# Side-chain changes in a nanobody against a Shewanella DUF3024 protein

Target, a DUF3024 domain-containing protein from an unclassified Shewanella: MAISEFEIKRCEKELDKFIDEHRPPVHVRDQLDISYQIENQSVVLFEIRANFRNPSEKLDIPIAKATYVKTQKVWKIYWQKSDLKWHVYEPVATVKHLEDFLNVVGQNEYDCFFS

Starting nanobody: QVQLQESGGGLVQAGGSLRLSCAASGNIDPPPWMGWYRQAPGKERELVASIFFVGITNYADSVKGRFTISRDNAKNTVYLQMNSLKPEDTAVYYCAAGQGGFLAYRLDRAGNFDYWGQGTQVTVSS

This is the structural model for those sequences.
């Protein structure tokens, strides 16, 4: 099931706040930034880096993903391992609110996100 | 795999200066994070300074204003300029490098660095 357009706007507000609070200084943003994408039932946070070998080219490096499970009314939290696949974030597998997901990512207590 | 090689340690009198270097090899791209930790006898290893590949730096309070970290991404090398050295700066200095992203590194979290050098001794005599 897709997240409704009204709920997308709410998610964007929370995500924009997270980005504004955590993005790097303006003068480095052409080489390093963070952003998000909302697709279907998922929010993906990612880091944007200039490609070292071709600086005009950008690389999107996934940080974390949260997928809303409507039947359970929770967000499932995932991180990407070196196999480039999404795995459940075992320390905190679900949260009720998107803000809780953003707090979990911002704390990064087990050093899984931002690899 | 990333391999780290420190250089520049030694004996210096209080008030003096040393410049440490650490070259990273084995990986073509520069590690996002590079930095220096130190460990004095009987003490836990502590952060001295770190630098992200775009030039963002962090320093331990005890070295702010005296130490300067810099990096040359083309050479995959990080430097620590240590000025106004004190006997309390005596320690083994370890180079470290990490693959974590911009937000993962919060340097108050031990173990954010994936690779470590063998260490170089810095001794500051009074």
């Amino acid at each position: 099931m897709a997240i409704s357009e009204f709920e997308i706007k709410r998610c964007e507000k929370e995500l924009d706040k997270f980005i504004d609070e955590h993005r790097p200084p303006v003068h480095v943003r052409d080489q390093l930034d963070i952003s998000y994408q909302i697709e279907n039932q998922s929010v993906v946070l990612f880091e944007i880096r200039a490609n070292f070998r071709n600086p005009s080219e950008k690389l999107d490096i996934p940080i974390a993903k949260a997928t809303y499970v409507k039947t359970q009314k929770v967000w499932k939290i995932y991180w990407q391992k070196s196999d480039l696949k999404w795995h459940v974030y075992e320390p905190v597998a679900t949260v009720k609110h998107l803000e809780d997901f953003l707090n979990v990512v911002g704390q990064n207590e087990y050093d899984c996100f931002f690899s | 795999q990333v391999q780290l090689q420190e250089s520049g340690g030694g004996l210096v009198q209080a008030g003096g200066s040393l410049r440490l270097s650490c070259a990273a090899s084995g990986n073509i791209d520069p590690p996002p994070w590079m930095g220096w930790y130190r460990q004095a006898p009987g003490k836990e290893r502590e952060l001295v300074a770190s630098i992200f590949f775009v030039g963002i730096t962090n320093y331990a309070d005890s070295v702010k204003g005296r130490f300067t970290i810099s990096r040359d991404n083309a050479k995959n090398t990080v430097y620590l300029q240590m000025n106004s050295l004190k006997p309390e700066d005596t320690a083994v200095y370890y180079c470290a490098a990490g693959q974590g992203g911009f937000l993962a590194y919060r340097l108050d979290r031990a173990g954010n660095f994936d690779y470590w050098g063998q260490g170089t001794q810095v001794t500051v005599s009074s």

In the starting complex, binder CDR1 lies against target R49, F52 and R53, and CDR2 against target V28, Q31, L32 and R49. CDR3 reaches target H22, P24, E47 and F114, among others. All structures and binding effects reported here are predictions, and none is a measurement. Residues are numbered sequentially along each chain, without an antibody numbering scheme. Each design is built on and compared with the current lead, initially the starting nanobody.

## 1. F102W

Binder F102, in CDR3, packs against target P24 and L32, and its backbone hydrogen-bonds to target E47. Binding-wise, the F102W variant is predicted to be greatly improved, and it becomes the current lead. W102 keeps those contacts, extends onto target R23 and P25, and donates a hydrogen bond to the target H22 backbone. The indole probably suits this proline-rich loop because it offers both a broader ring and an NH group.

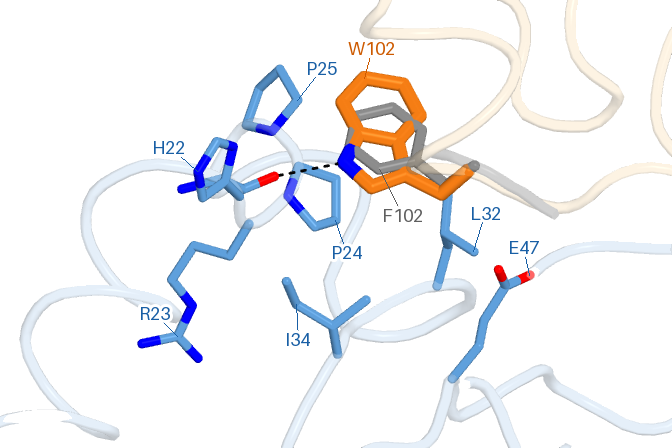
F102W beside target H22, R23, P24, P25 and L32, with the old side chain gray, the new one orange and target residues blue. Dashes in these pictures mark polar contacts in a single prediction; some don't hold up in repeat predictions, and the text doesn't count them.

## 2. P30S+V54A

Binder P30 (CDR1) rests on target F52, and binder V54 (CDR2) on target V28, Q31 and L32. According to the structural model, P30S+V54A decreases binding, so the pair is dropped. S30 only grazes target F52, A54 loses target Q31, and binder I56 leaves target P25. Reduced packing is the likely cost, though either change could be responsible.

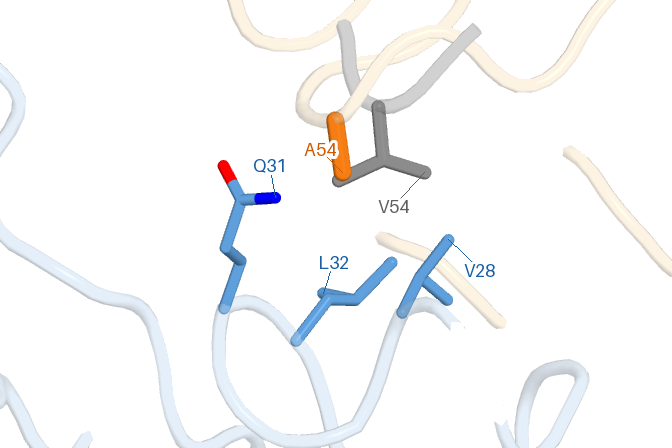
V54A with target V28, Q31 and L32.

## 3. P32L+L107I

Binder P32 (CDR1) lies against target R49, and binder L107 (CDR3) against target G106. P32L+L107I is predicted to be about neutral for binding and is not kept. The new leucine still meets target R49, while I107 contacts target F114 instead of G106. Both changes remain nonpolar and seem to trade one contact for a comparable one.

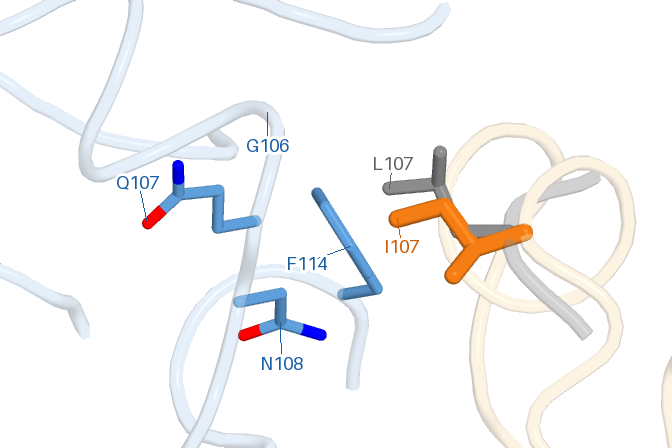
L107I near target G106 and F114.

## 4. P32D+F53W

Binder P32 contacts target R49, while binder F53 (CDR2) contacts both that arginine and target L32. P32D+F53W is expected to render the binder more potent, and this design becomes the current lead. D32 forms a salt bridge with target R49, and W53 adds target Q31 to its packing, although binder G101 loses a backbone hydrogen bond to target F114. Charge pairing and a wider aromatic face are both plausible gains, and their shares cannot be separated.

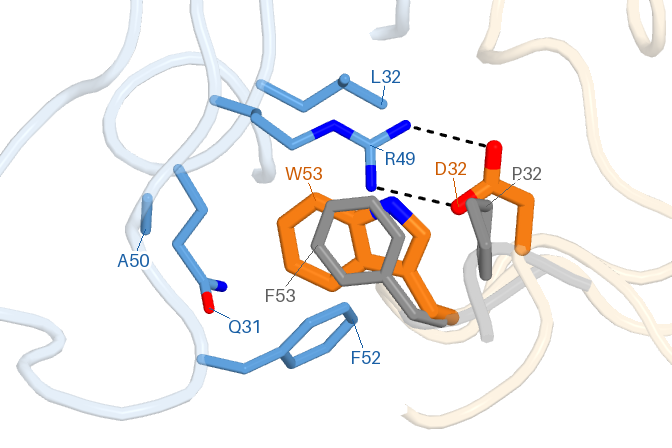
P32D+F53W around target Q31, L32 and R49.

## 5. A104M

Binder A104, in CDR3, sits against target F114. With A104M in place, the target is predicted to be engaged worse than by the current lead, which stands. M104 keeps that contact and also reaches target D111, so lost contacts do not explain the result. A long, nonpolar side chain may be poorly accommodated beside the carboxylate.

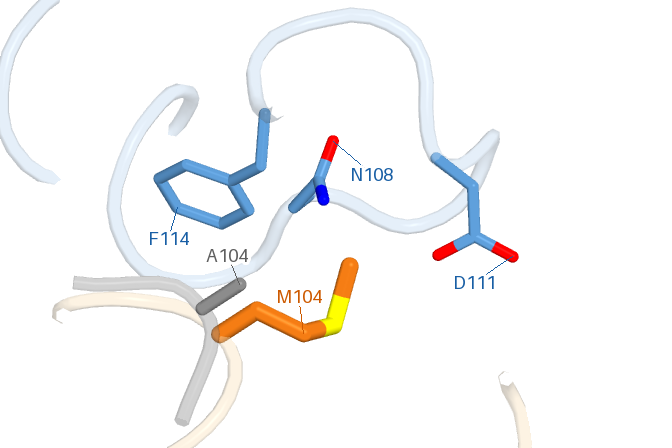
A104M with target D111 and F114.

## 6. N112S

Binder N112, in CDR3, only brushes target D111. Binding-wise, the N112S variant is essentially unchanged in the model and is set aside. S112 is equally peripheral, and a new hydrogen bond from binder R109 to the target G106 backbone brings no evident benefit.

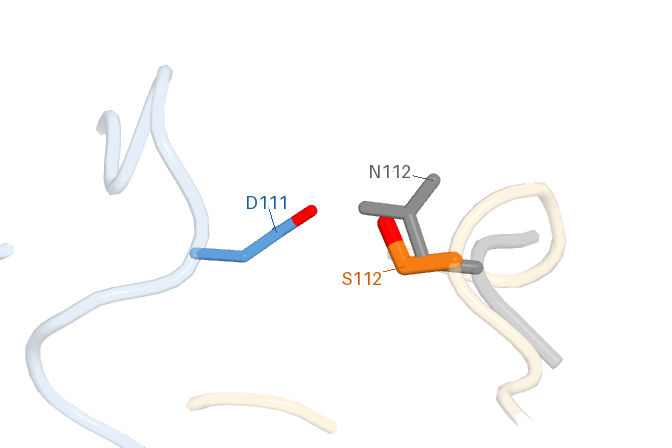
N112S near target D111.

## 7. P30I+R106L

Binder P30 contacts target F52, while binder R106 (CDR3) packs against target H22 and hydrogen-bonds to the target E21 backbone. According to the structural model, P30I+R106L leaves binding largely unaffected, and the current lead stays. I30 makes no lasting contact, L106 keeps only the H22 packing, and the salt bridge from binder D29 to target R53 disappears. The lost interactions may contribute little, or leucine may compensate for them.

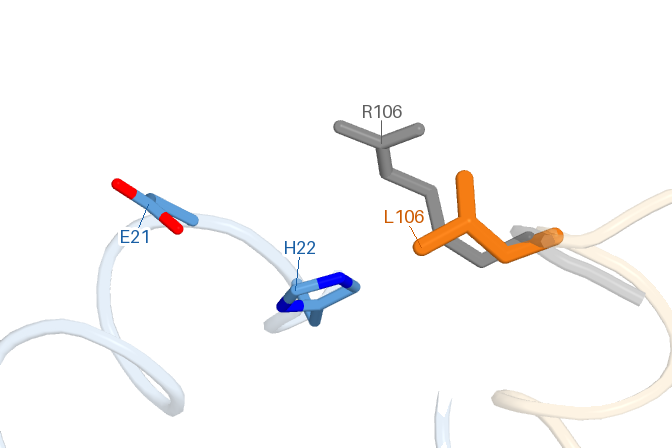
R106L with target E21 and H22.

## 8. G100M+L103K

In CDR3, binder G100 shares a backbone hydrogen bond with target F114, and binder L103 nestles among target F18, H22, I63 and F114. G100M+L103K is predicted to be strongly unfavorable for binding and is discarded. The complex cannot be modelled reliably, so new contacts are unknown. Lysine would put a charge in a largely hydrophobic pocket, and replacing glycine could strain the loop; either might suffice.

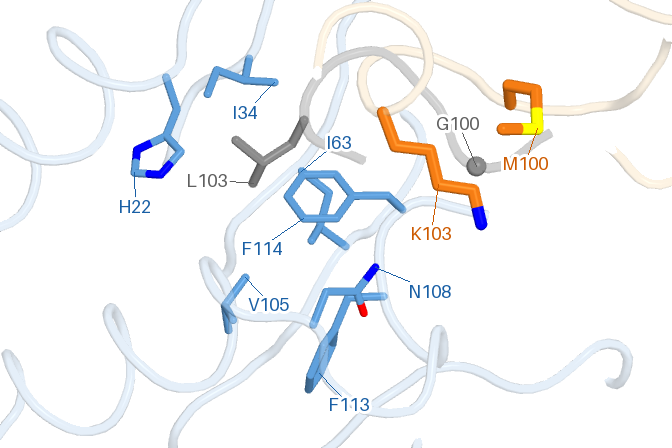
G100M+L103K with target H22, I34, I63 and F114.

## 9. I56V+L107A

Binder I56 (CDR2) covers target P25 and V28, and binder L107 touches target G106. I56V+L107A is expected to leave the binder about as potent as the current lead and is not adopted. V56 retains only target P25, A107 has no stable partner, and binder A104 leaves target F114. These contacts appear to be secondary.

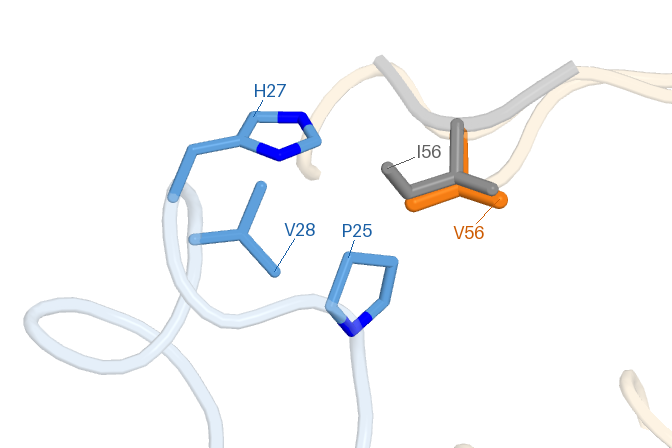
I56V beside target P25, H27 and V28.

## 10. L103Y+R106Q

Binder L103 fills the pocket lined by target F18, H22, I63 and F114, while binder R106 engages target E21 and H22. With L103Y+R106Q in place, predicted engagement is far worse than by the current lead, and both changes are dropped. Y103 hydrogen-bonds to target H22 and the G106 backbone but loses F18 and I63. Q106 scarcely reaches target H22, and binder A104 and L107 lose their packing. The new polar bonds seem a poor exchange for hydrophobic burial, though R106Q may share the cost.

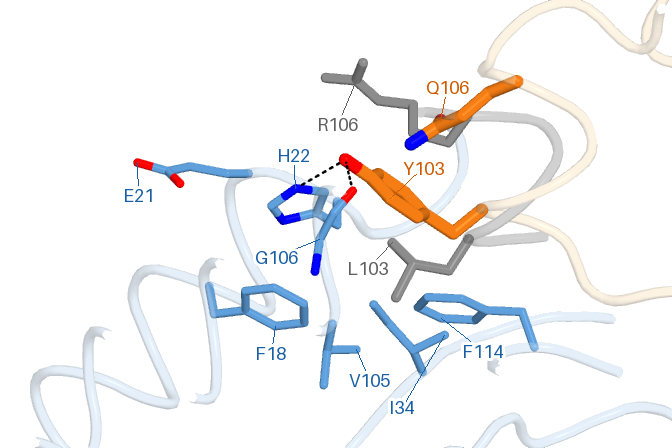
L103Y+R106Q with target F18, E21, H22, G106 and F114.

## 11. L103Y+R109N

The same change at the pocket residue, binder L103, is paired with one at binder R109 (CDR3), which grazes target Q107. Binding-wise, the L103Y+R109N variant is predicted to be severely impaired, so the current lead remains. Y103 again gives up target F18 and I63, and N109 merely skims target D111. Tyrosine is never tested alone, but it is common to designs 10 and 11 and is the likely cause.

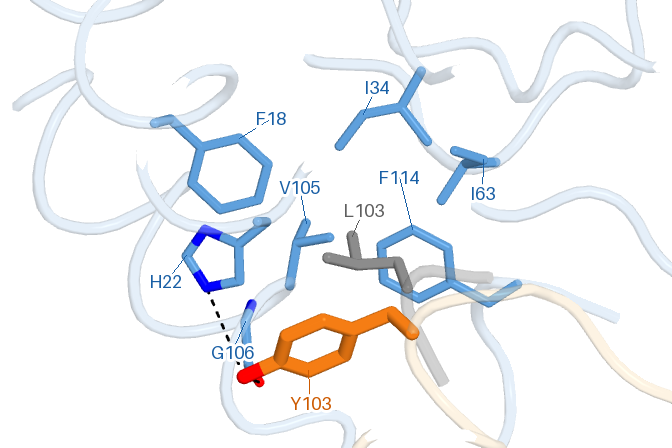
L103Y among target F18, H22, I63, G106 and F114.

## 12. G111S

Binder G111, in CDR3, has no consistent contact with the target. According to the structural model, G111S has little effect on binding, and it is not carried forward. S111 also stays clear of the target, which suggests room for a small side chain but nothing for it to grip.

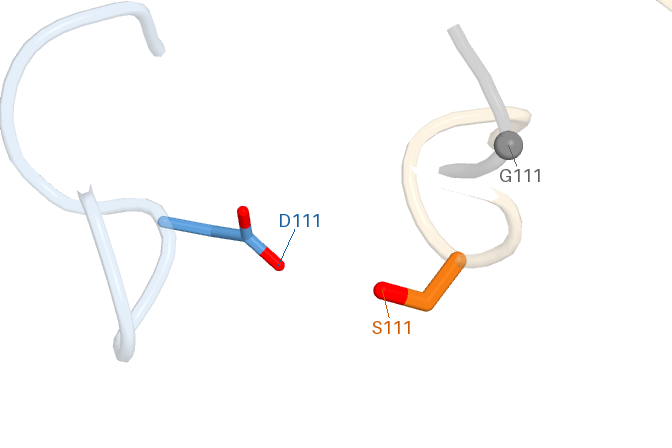
G111S near target D111, with the old binder laid onto the new pose.

## 13. W102F

Binder W102 spans target R23, P24, P25 and L32, with hydrogen bonds to target H22 and E47. W102F is predicted to be highly unfavorable for binding, and tryptophan is retained. The pose shifts, F102 loses target H22, R23 and P25, and binder W53 leaves target L32. This reversal of design 1 suggests that the indole also helps position the neighboring CDR2.

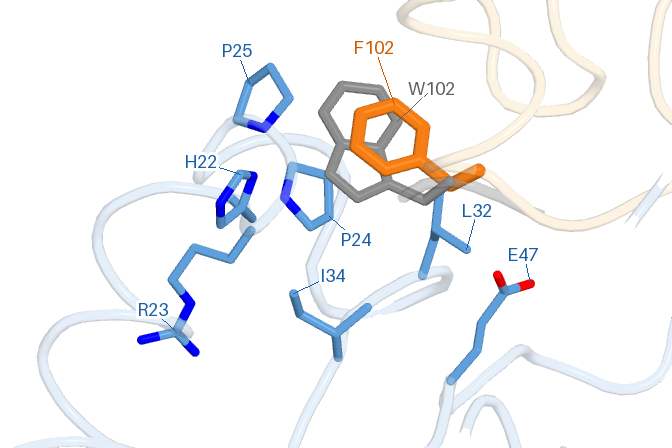
W102F with target H22, R23, P24, P25 and L32.

## 14. W53L+R106Q

Binder W53 lies across target Q31, L32 and R49, and binder R106 meets target E21 and H22. W53L+R106Q is expected to make the binder much less potent and is rejected. L53 only brushes target R49, Q106 has faint contact with target H22 and R23, and binder V54 and I56 lose packing. The aromatic ring probably supports the wider CDR2 contact, but R106Q, also present in design 10, cannot be cleared.

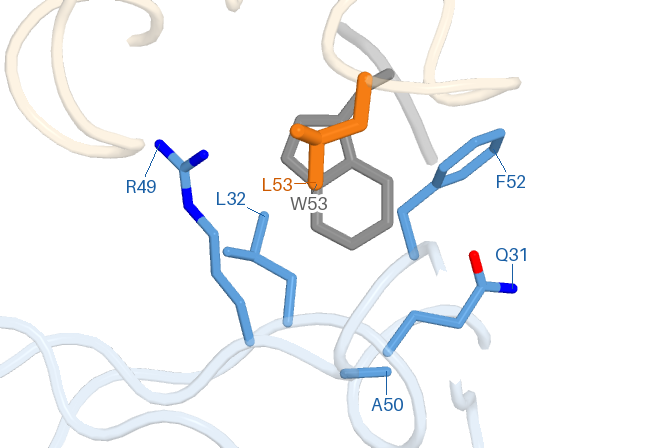
W53L with target Q31, L32 and R49.

## 15. V54M+L103E

Binder V54 packs against target V28 and L32, and binder L103 occupies the hydrophobic pocket. With V54M+L103E in place, modelled engagement is far worse than by the current lead, and the pair is discarded. No trustworthy binding mode emerges. Burying glutamate is likely to be costly, as with lysine, although methionine could also crowd its site.

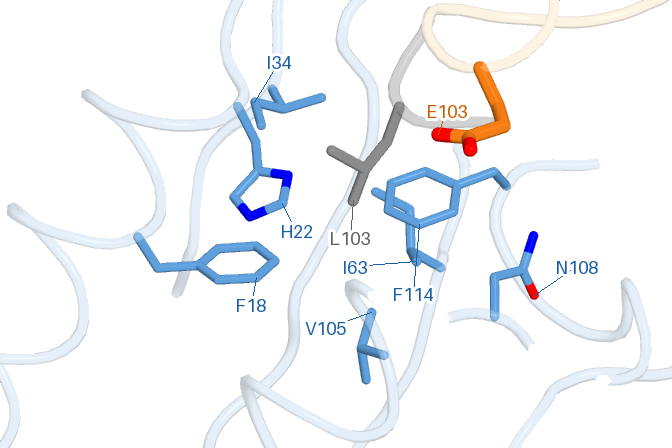
L103E with target F18, H22, I63 and F114.

## Overall result and target preferences

The best design is design 4, carrying P32D+F53W+F102W: QVQLQESGGGLVQAGGSLRLSCAASGNIDPPDWMGWYRQAPGKERELVASIFWVGITNYADSVKGRFTISRDNAKNTVYLQMNSLKPEDTAVYYCAAGQGGWLAYRLDRAGNFDYWGQGTQVTVSS

It is predicted to bind far better than the starting nanobody, and its interface is modelled with moderate confidence.

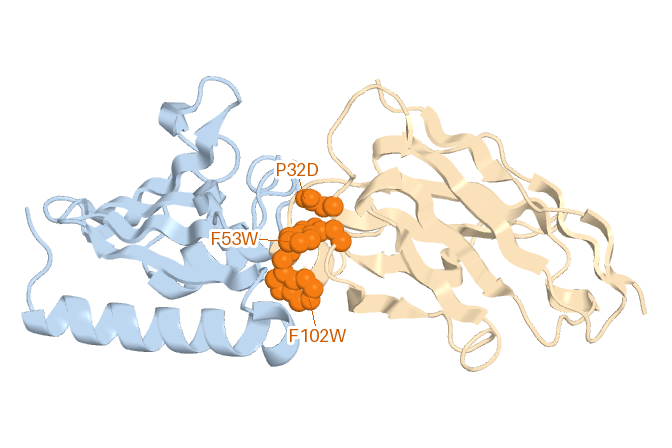
The final complex, with the target pale blue, the binder pale orange and side chains that differ from the start as orange spheres.

The predictions most clearly favor tryptophan at binder 102, covering target R23 to P25 and hydrogen-bonding to the H22 backbone. They also favor leucine at binder 103, against target F18, H22, I63 and F114, although every replacement there came with a second change. Aspartate at binder 32 and tryptophan at 53 are favored as a pair around target R49. Valine at binder 54 and the small alanine at 104 are worth keeping, while positions 107, 111 and 112 tolerate the modest changes tried.

The predictions argue against charge or tyrosine at binder 103, phenylalanine at 102 and methionine at 104. Less certainly, they disfavor leucine at 53, methionine at 100 and glutamine at 106.